# A nanobody against alphaproteobacterial cytochrome c

The target was cytochrome c from Alphaproteobacteria: MMTAVLLTAPANAFDVMRPDYGGRVEQYQARLARAEARGEQIRIGPTECDSSCTLYLAAHNSCVSEGAVFGFHAPWFGGPDGGVVDPRMTAVFAAHYKPALRQAFLAHVRRNGNQAPGPMLRITGRQLAAYGYRLC

The starting nanobody, numbered sequentially along its chain, was: QVQLQESGGGLVQAGGSLRLSCAASGSGFEKYVVGWYRQAPGKQREFVAISFETYISYAGSVKGRFTISRDNAKNTVYLQMNSLEPEDTAVYYCNVVTIIAEYWGQGTQVTVSA

Modelled complex:
């Protein structure tokens, strides 16, 4: 009788469940674009999400775990040994954030001047709820 | 999709001024990261100026001489270039970045004669 009543499509989600320390911005923007085109929810699990990984916060249908830890810093020219803050990419990162987080990010960047890499601004998923982000 | 149309380039003598404009299509212009870049022959494209809300930044070589501004009602970004030098000779590109994509104009030539 009840053979097909509970058939549902699988959840359409992209999960960040392992530490993601960022990388090339283009890679993250492409993944964002793919998620938007496919209607995927981007879900940030209880793990570390730093630098370019934080760009996933721009997904319209995203959620964050309370235990997630996000690391924000200004992007820079050069390799892992450091360089000069990249103003273009700084503006691009800021544009990915909701207004209150954006203001906190840009204030953090201003406090650290042109030095890169600078210290990360670390914010938990629970704290991001106060910035208007949805908890999973 | 965003389409960009630059205008205002031309030939000017050193010490002169020029104002570049870039009109963008689409909605949500106030949320875009907008900027100007330039490329001289045989050189890499280089940053000139960027504007996003209250965040504005300039390349060191143009600071104090160039001013970026925007008119969100007209979907237009401007570059006012004063005290032009021959070293400012380049193709100037408008750039817009959205959350998921980056767009470039076709460029406008600026030539500064000695």
């Amino acid at each position: 009788m009840m053979t097909a009543v509970l058939l549902t499509a699988p959840a359409n989600a992209f999960d960040v469940m392992r530490p993601d320390y960022g990388g090339r911005v283009e890679q993250y923007q492409a993944r964002l674009a793919r998620a938007e085109a496919r209607g995927e929810q981007i879900r940030i699990g209880p793990t570390e999400c730093d630098s370019s990984c934080t760009l996933y916060l721009a997904a319209h249908n995203s959620c964050v775990s309370e235990g997630a830890v996000f690391g924000f810093h200004a992007p820079w020219f050069g390799g892992p040994d450091g360089g000069v803050v990249d103003p273009r990419m700084t503006a691009v990162f800021a544009a990915h954030y909701k207004p209150a987080l954006r203001q906190a990010f840009l204030a953090h960047v201003r406090r650290n001047g042109n030095q890169a890499p600078g210290p990360m601004l670390r914010i938990t998923g629970r704290q991001l709820a106060a910035y208007g982000y949805r908890l999973c | 999709q965003v389409q960009l149309q630059e205008s205002g380039g031309g030939l000017v003598q050193a010490g002169g001024s020029l104002r570049l404009s870039c009109a963008a299509s689409g909605s949500g212009f106030e949320k875009y990261v907008v900027g100007w870049y330039r490329q001289a022959p045989g050189k890499q494209r280089e940053f000139v100026a960027i504007s996003f809300e209250t965040y504005i930044s300039y390349a060191g070589s143009v600071k104090g001489r160039f001013t970026i501004s925007r008119d969100n009602a007209k979907n237009t970004v401007y570059l006012q270039m004063n005290s032009l030098e021959p070293e400012d000779t380049a193709v100037y590109y408008c750039n817009v970045v959205t959350i998921i994509a980056e767009y470039w104009g076709q460029g406008t030539q600026v030539t500064v004669s000695a």

All structures and binding outcomes described here came from prediction, and none was measured.

## CDR3 and the neighbouring framework

Introduced into the binder's CDR3, Ile99→Thr left the predicted affinity about the same. Like isoleucine, threonine rested against the target's Ala58 and His96 and made a backbone hydrogen bond to His96. The smaller, more polar side chain evidently sufficed, but the starting design remained the parent.

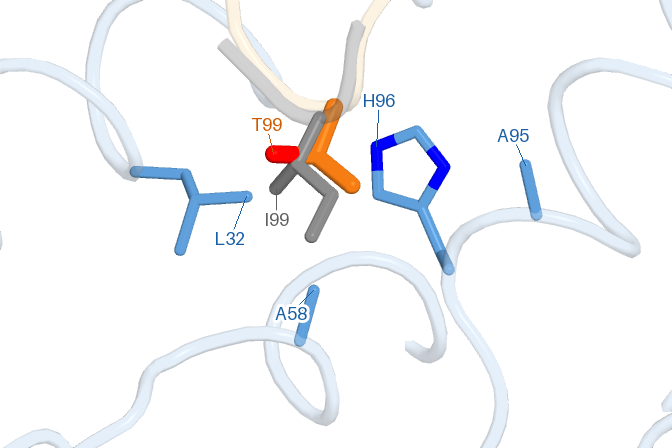
Ile99→Thr beside target Leu32, Ala58, Ala95 and His96, with the old side chain gray, the new one orange and the target's residues blue. Here and below, any dashes link polar atoms that lie close in one sampled model; a bond that most other predictions lack is treated as absent in the text.

Next door, Thr98→Gln scored as a predicted gain and became the parent. Threonine had only grazed the target's Gln29 and His96, and glutamine made no lasting contact. The binder's Ile100 picked up Gln29, while its Ile99 lost both Ala58 and the backbone hydrogen bond to His96. The loop may have settled differently, but these contacts did not explain the improvement.

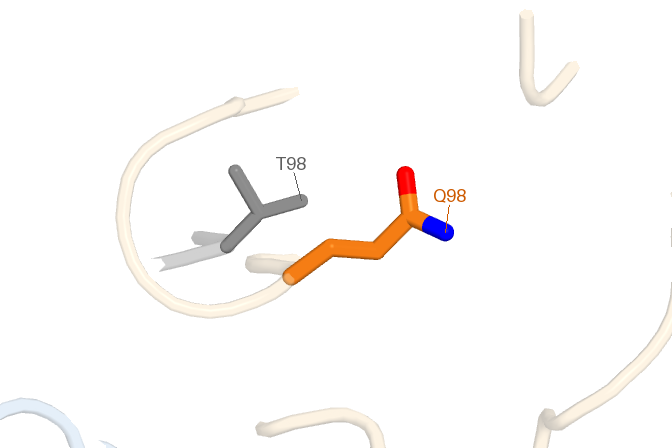
Thr98→Gln, with no target residue near enough to be drawn.

With Val97→Trp in CDR3, the model suggested weaker binding, and the substitution was dropped. Valine had sat against the target's Val92, and tryptophan reached Met89 as well. The bulky indole may have been awkward to accommodate here, so touching more of the target did not amount to fitting it better.

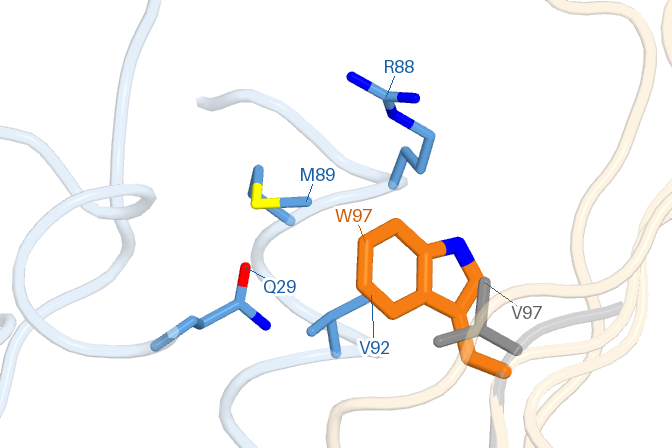
Val97→Trp with target Gln29, Arg88, Met89 and Val92.

Against the parent, the Ile99→Phe variant was predicted to bind about equally well and was not kept. Isoleucine had by now been touching only the target's His96, whereas the ring also covered Leu32 and Ala58, a suitably nonpolar patch. The binder's Ile100 lost Leu32, however, so one residue may partly have taken over its neighbour's job.

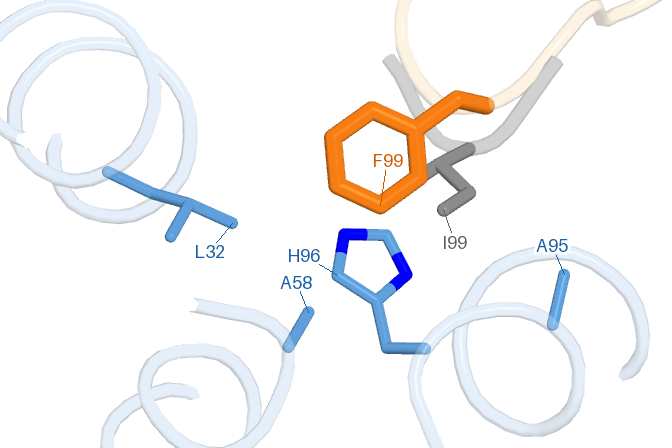
Ile99→Phe with target Leu32, Ala58, Ala95 and His96.

Asn95→Glu, at the base of the binder's CDR3, ranked above the parent for predicted binding and was carried forward. Asparagine had scarcely reached the target's Arg88, while glutamate lay against it and formed a salt bridge. The extra length and negative charge probably accounted for the gain, giving this arginine a second acidic partner alongside the binder's Glu102.

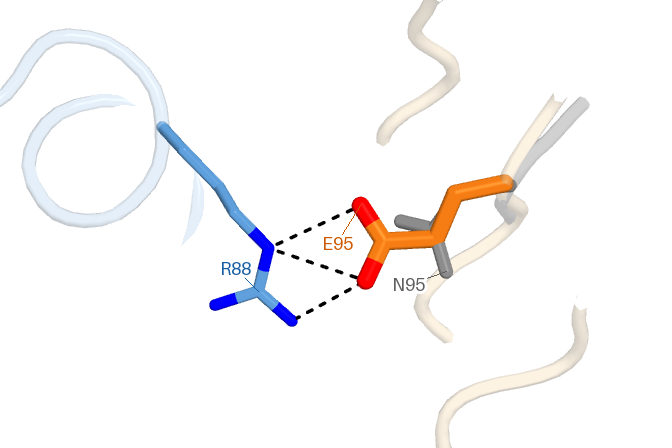
Asn95→Glu with target Arg88.

Introduced together, Ile50→Val/Val97→Trp lowered the predicted affinity, and the parent stayed. In CDR2, isoleucine had touched the target's Pro87 and Arg88, but the shorter valine kept only Pro87. The binder's Trp97 spread from Val92 onto Arg88 and Met89. Tryptophan's earlier result made it the likelier culprit, though this variant could not separate the two substitutions.

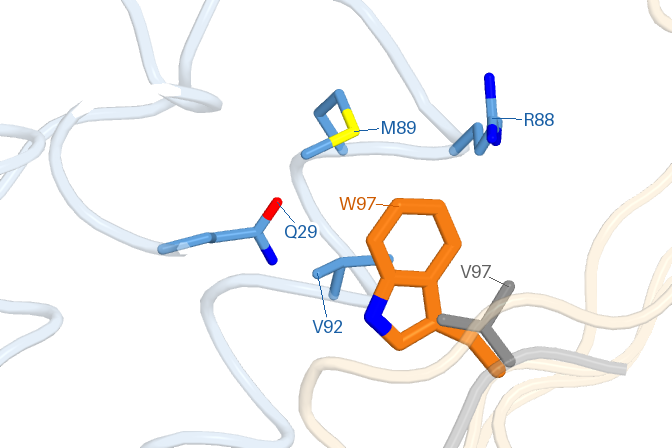
Val97→Trp with target Gln29, Arg88, Met89 and Val92.

The pair Val97→Trp/Ile99→Phe scored as neutral in the prediction and was set aside. The binder's Trp97 again lay across the target's Arg88, Met89 and Val92, while position 99 exchanged His96 for Leu32 and Ala58. Phenylalanine may have offset a cost of the tryptophan, so any penalty for bulk at 97 seemed to depend on its surroundings.

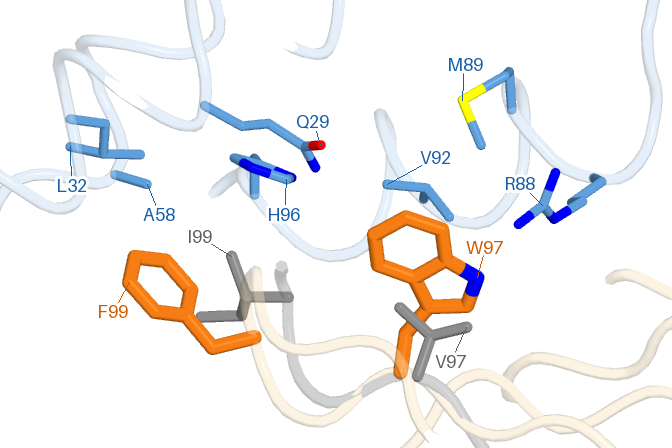
Val97→Trp/Ile99→Phe with target Gln29, Leu32, Ala58, Arg88, Met89, Val92 and His96.

## CDR2 and CDR3 on the target's helices

With Phe52→Ile/Tyr55→Val in CDR2, the binder was expected to bind far more weakly, and both were discarded. The parent's Phe52 had lain over the target's Ala94, Ala95 and Arg102, and its Tyr55 over Pro87, Thr90, Ala91 and Leu106. The variant could not be placed reliably on the target. Alanines leave a shallow helical surface that flat rings can cover, and short branched side chains probably could not, although neither substitution could be blamed individually.

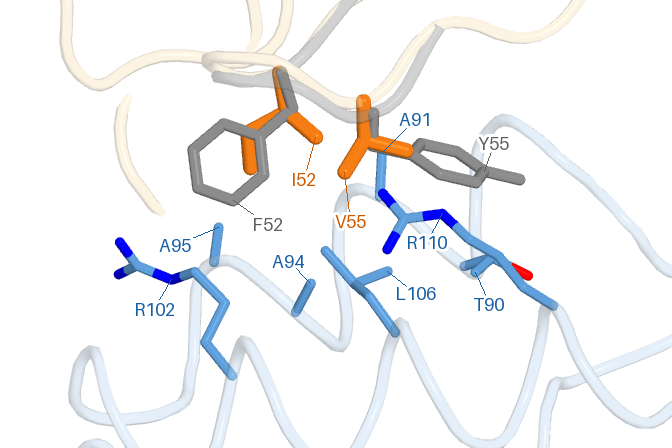
Phe52→Ile/Tyr55→Val laid onto the parent's pose, with target Thr90, Ala91, Ala94, Ala95, Arg102, Leu106 and Arg110.

The Glu53→Asp/Ile99→Phe variant was predicted to be a stronger binder than the parent, and replaced it. In CDR2, aspartate preserved glutamate's packing and salt bridge with the target's Arg102. The binder's Phe99 added Leu32 and Ala58 to its His96 contact, while its Val97 lost touch with Val92. A shorter acid might hold the salt bridge with less flexibility, but aspartate was never tried alone, and phenylalanine alone had been neutral in an earlier parent. The credit belonged to the pair.

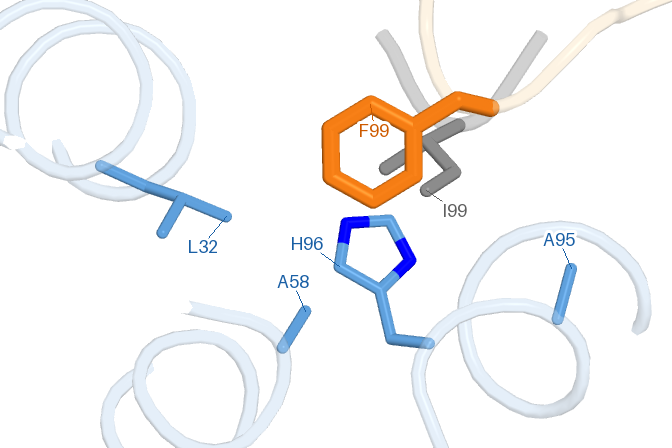
Ile99→Phe with target Leu32, Ala58, Ala95 and His96.

Tyr55→Pro/Ile100→Thr ranked far below the parent for predicted binding and was rejected. Proline held none of tyrosine's contacts, and the whole pose shifted. The binder's residue 100 left the target's Gln29 for Leu106, Val109 and Arg110, with a backbone hydrogen bond to the last. Elsewhere, binder Phe52 lost target Ala94, Ser57 lost Pro87, and Glu95 no longer packed against Arg88. Removing the ring and constraining the CDR2 backbone could have unseated the binder, but threonine may have contributed too.

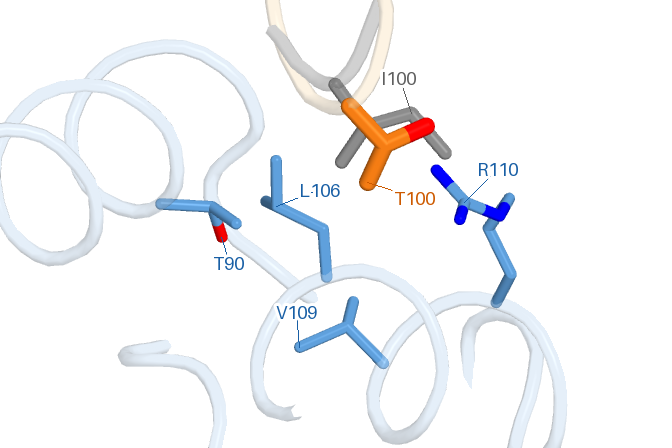
Ile100→Thr with the parent laid onto the new pose, beside target Thr90, Leu106, Val109 and Arg110.

## CDR1 and CDR2

Introduced on its own, Ile50→Val conserved the predicted affinity and was not adopted. This time valine reached both Pro87 and Arg88 on the target, just as isoleucine did. The extra carbon appeared dispensable, which also supported tryptophan as the source of the earlier paired loss.

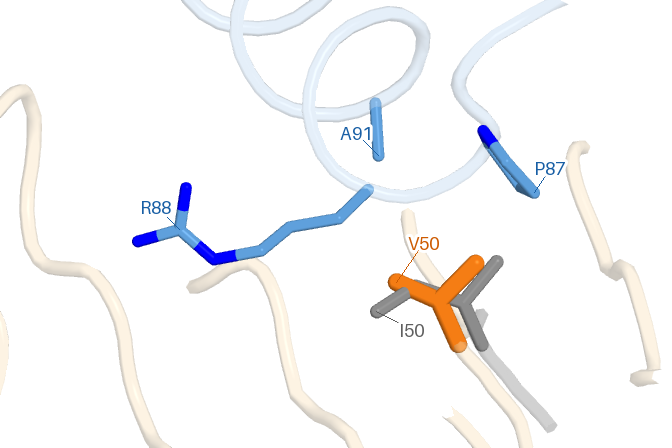
Ile50→Val with target Pro87, Arg88 and Ala91.

In CDR1, Gly28→Asn also scored as neutral for predicted binding, leaving the parent in place. Neither residue made a persistent contact with the target, so the new amide presumably had nothing there to gain or disturb.

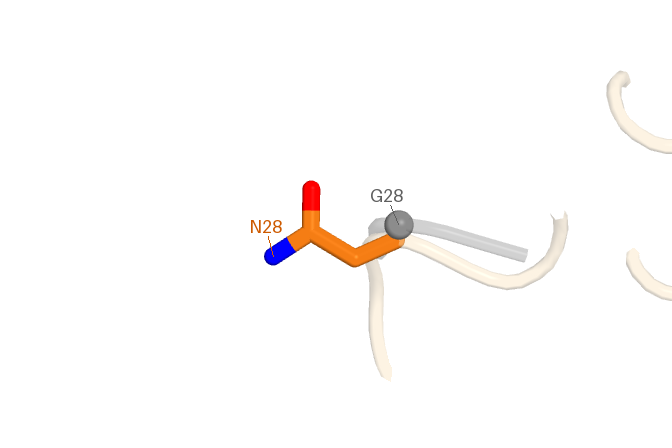
Gly28→Asn, with no target residue within drawing range.

With Phe52→Trp in CDR2, the model pointed to much weaker binding, and phenylalanine stayed. The ring's seat on the target's Ala94, Ala95 and Arg102 gave way to no dependable binding geometry at all. Aromatic character was evidently not enough, and the larger indole may not have fitted where the phenyl ring did.

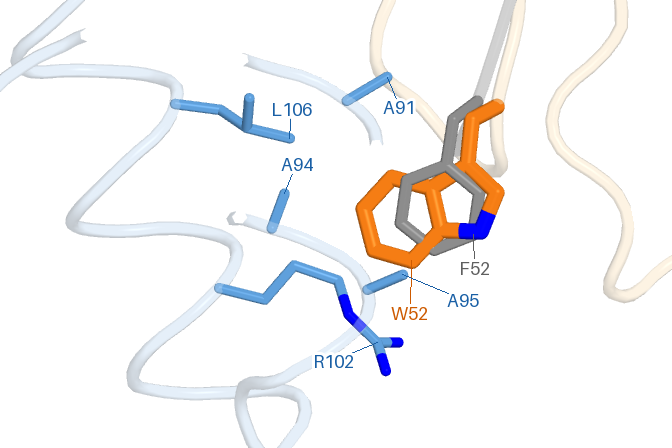
Phe52→Trp with target Ala91, Ala94, Ala95, Arg102 and Leu106.

Against the parent, the CDR2 variant Thr54→Val was predicted to be the weaker binder and was dropped. Threonine had hydrogen-bonded to the target's Arg110, whereas valine merely brushed Leu106. Valine is nearly the same shape but has a methyl in place of the hydroxyl, so losing a polar contact without replacing it was the likely cost.

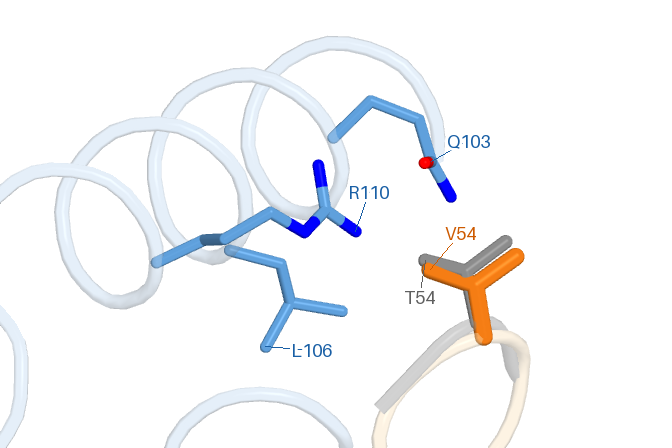
Thr54→Val with target Gln103, Leu106 and Arg110.

Thr54→Tyr/Glu102→Ser ranked level with the parent for predicted binding and was not kept. Tyrosine gave up the target's Arg110, but hydrogen-bonded to the backbone of Gln103 and packed against Gln103 and Leu106. In the binder's CDR3, Ser102 hardly reached the target's Arg88, where glutamate had made a salt bridge. Tyrosine's new contacts may have paid for that loss, or the binder's Glu95 may have been enough for Arg88.

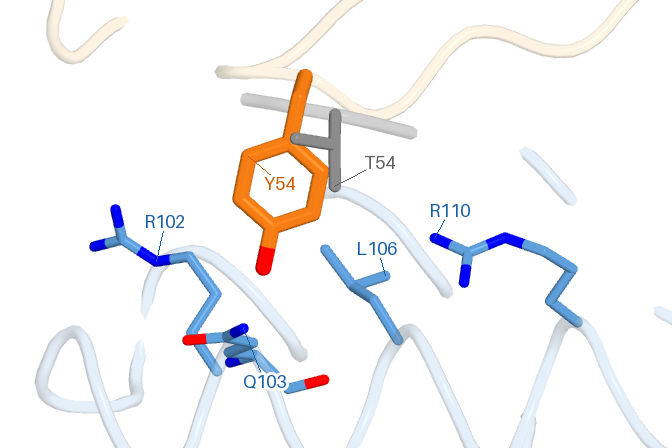
Thr54→Tyr with target Arg102, Gln103, Leu106 and Arg110.

Introduced into the binder, Phe52→Glu sharply reduced the predicted affinity and was rejected. Glutamate still touched the target's Ala94 and Ala95, added Ala91, and formed a salt bridge with Arg102. That arginine already had the binder's Asp53 as a partner, and a carboxylate against alanine methyls was probably a poor exchange for a well-fitted hydrophobic ring.

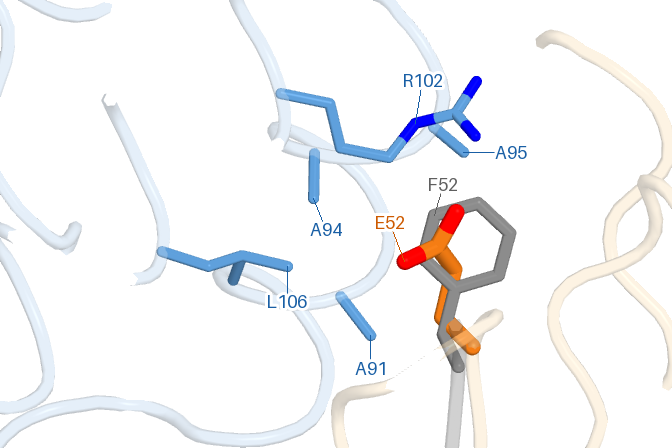
Phe52→Glu with target Ala91, Ala94, Ala95, Arg102 and Leu106.

## The resulting interface

The best design carried Glu53→Asp/Asn95→Glu/Thr98→Gln/Ile99→Phe. It was predicted to bind far better than the starting nanobody, with a confidently modelled interface.

Its sequence was: QVQLQESGGGLVQAGGSLRLSCAASGSGFEKYVVGWYRQAPGKQREFVAISFDTYISYAGSVKGRFTISRDNAKNTVYLQMNSLEPEDTAVYYCEVVQFIAEYWGQGTQVTVSA

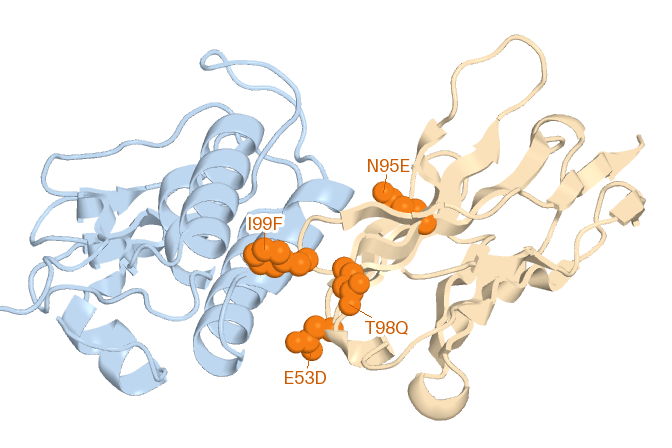
The whole final complex, with the target pale blue, the binder pale orange and the side chains that differ from the start shown as orange spheres.

The predictions favored a binder that covered the target's alanine-rich helical surface with rings and met its arginines with polar partners. In the binder, position 52 wanted phenylalanine over target Ala94, Ala95 and Arg102. Tyr55 covered target Pro87, Thr90, Ala91 and Leu106 and was best retained, although it was never changed alone. The binder's Val33, Phe47 and Ser57, with isoleucine or valine at 50, supplied further packing.

Acids were favored at binder position 95, joining Glu102 against target Arg88, and at 53, against target Arg102. Position 54 appeared to need a side chain able to hydrogen-bond. Position 99 was tolerant, with phenylalanine covering target Leu32, Ala58 and His96, and Gln98 helped for reasons the contacts did not reveal.

The predictions argued against tryptophan or glutamate at binder position 52, valine at 54, and combinations that removed the Tyr55 ring. Tryptophan at 97 was also best avoided, since it touched more of the target but never gave a better variant.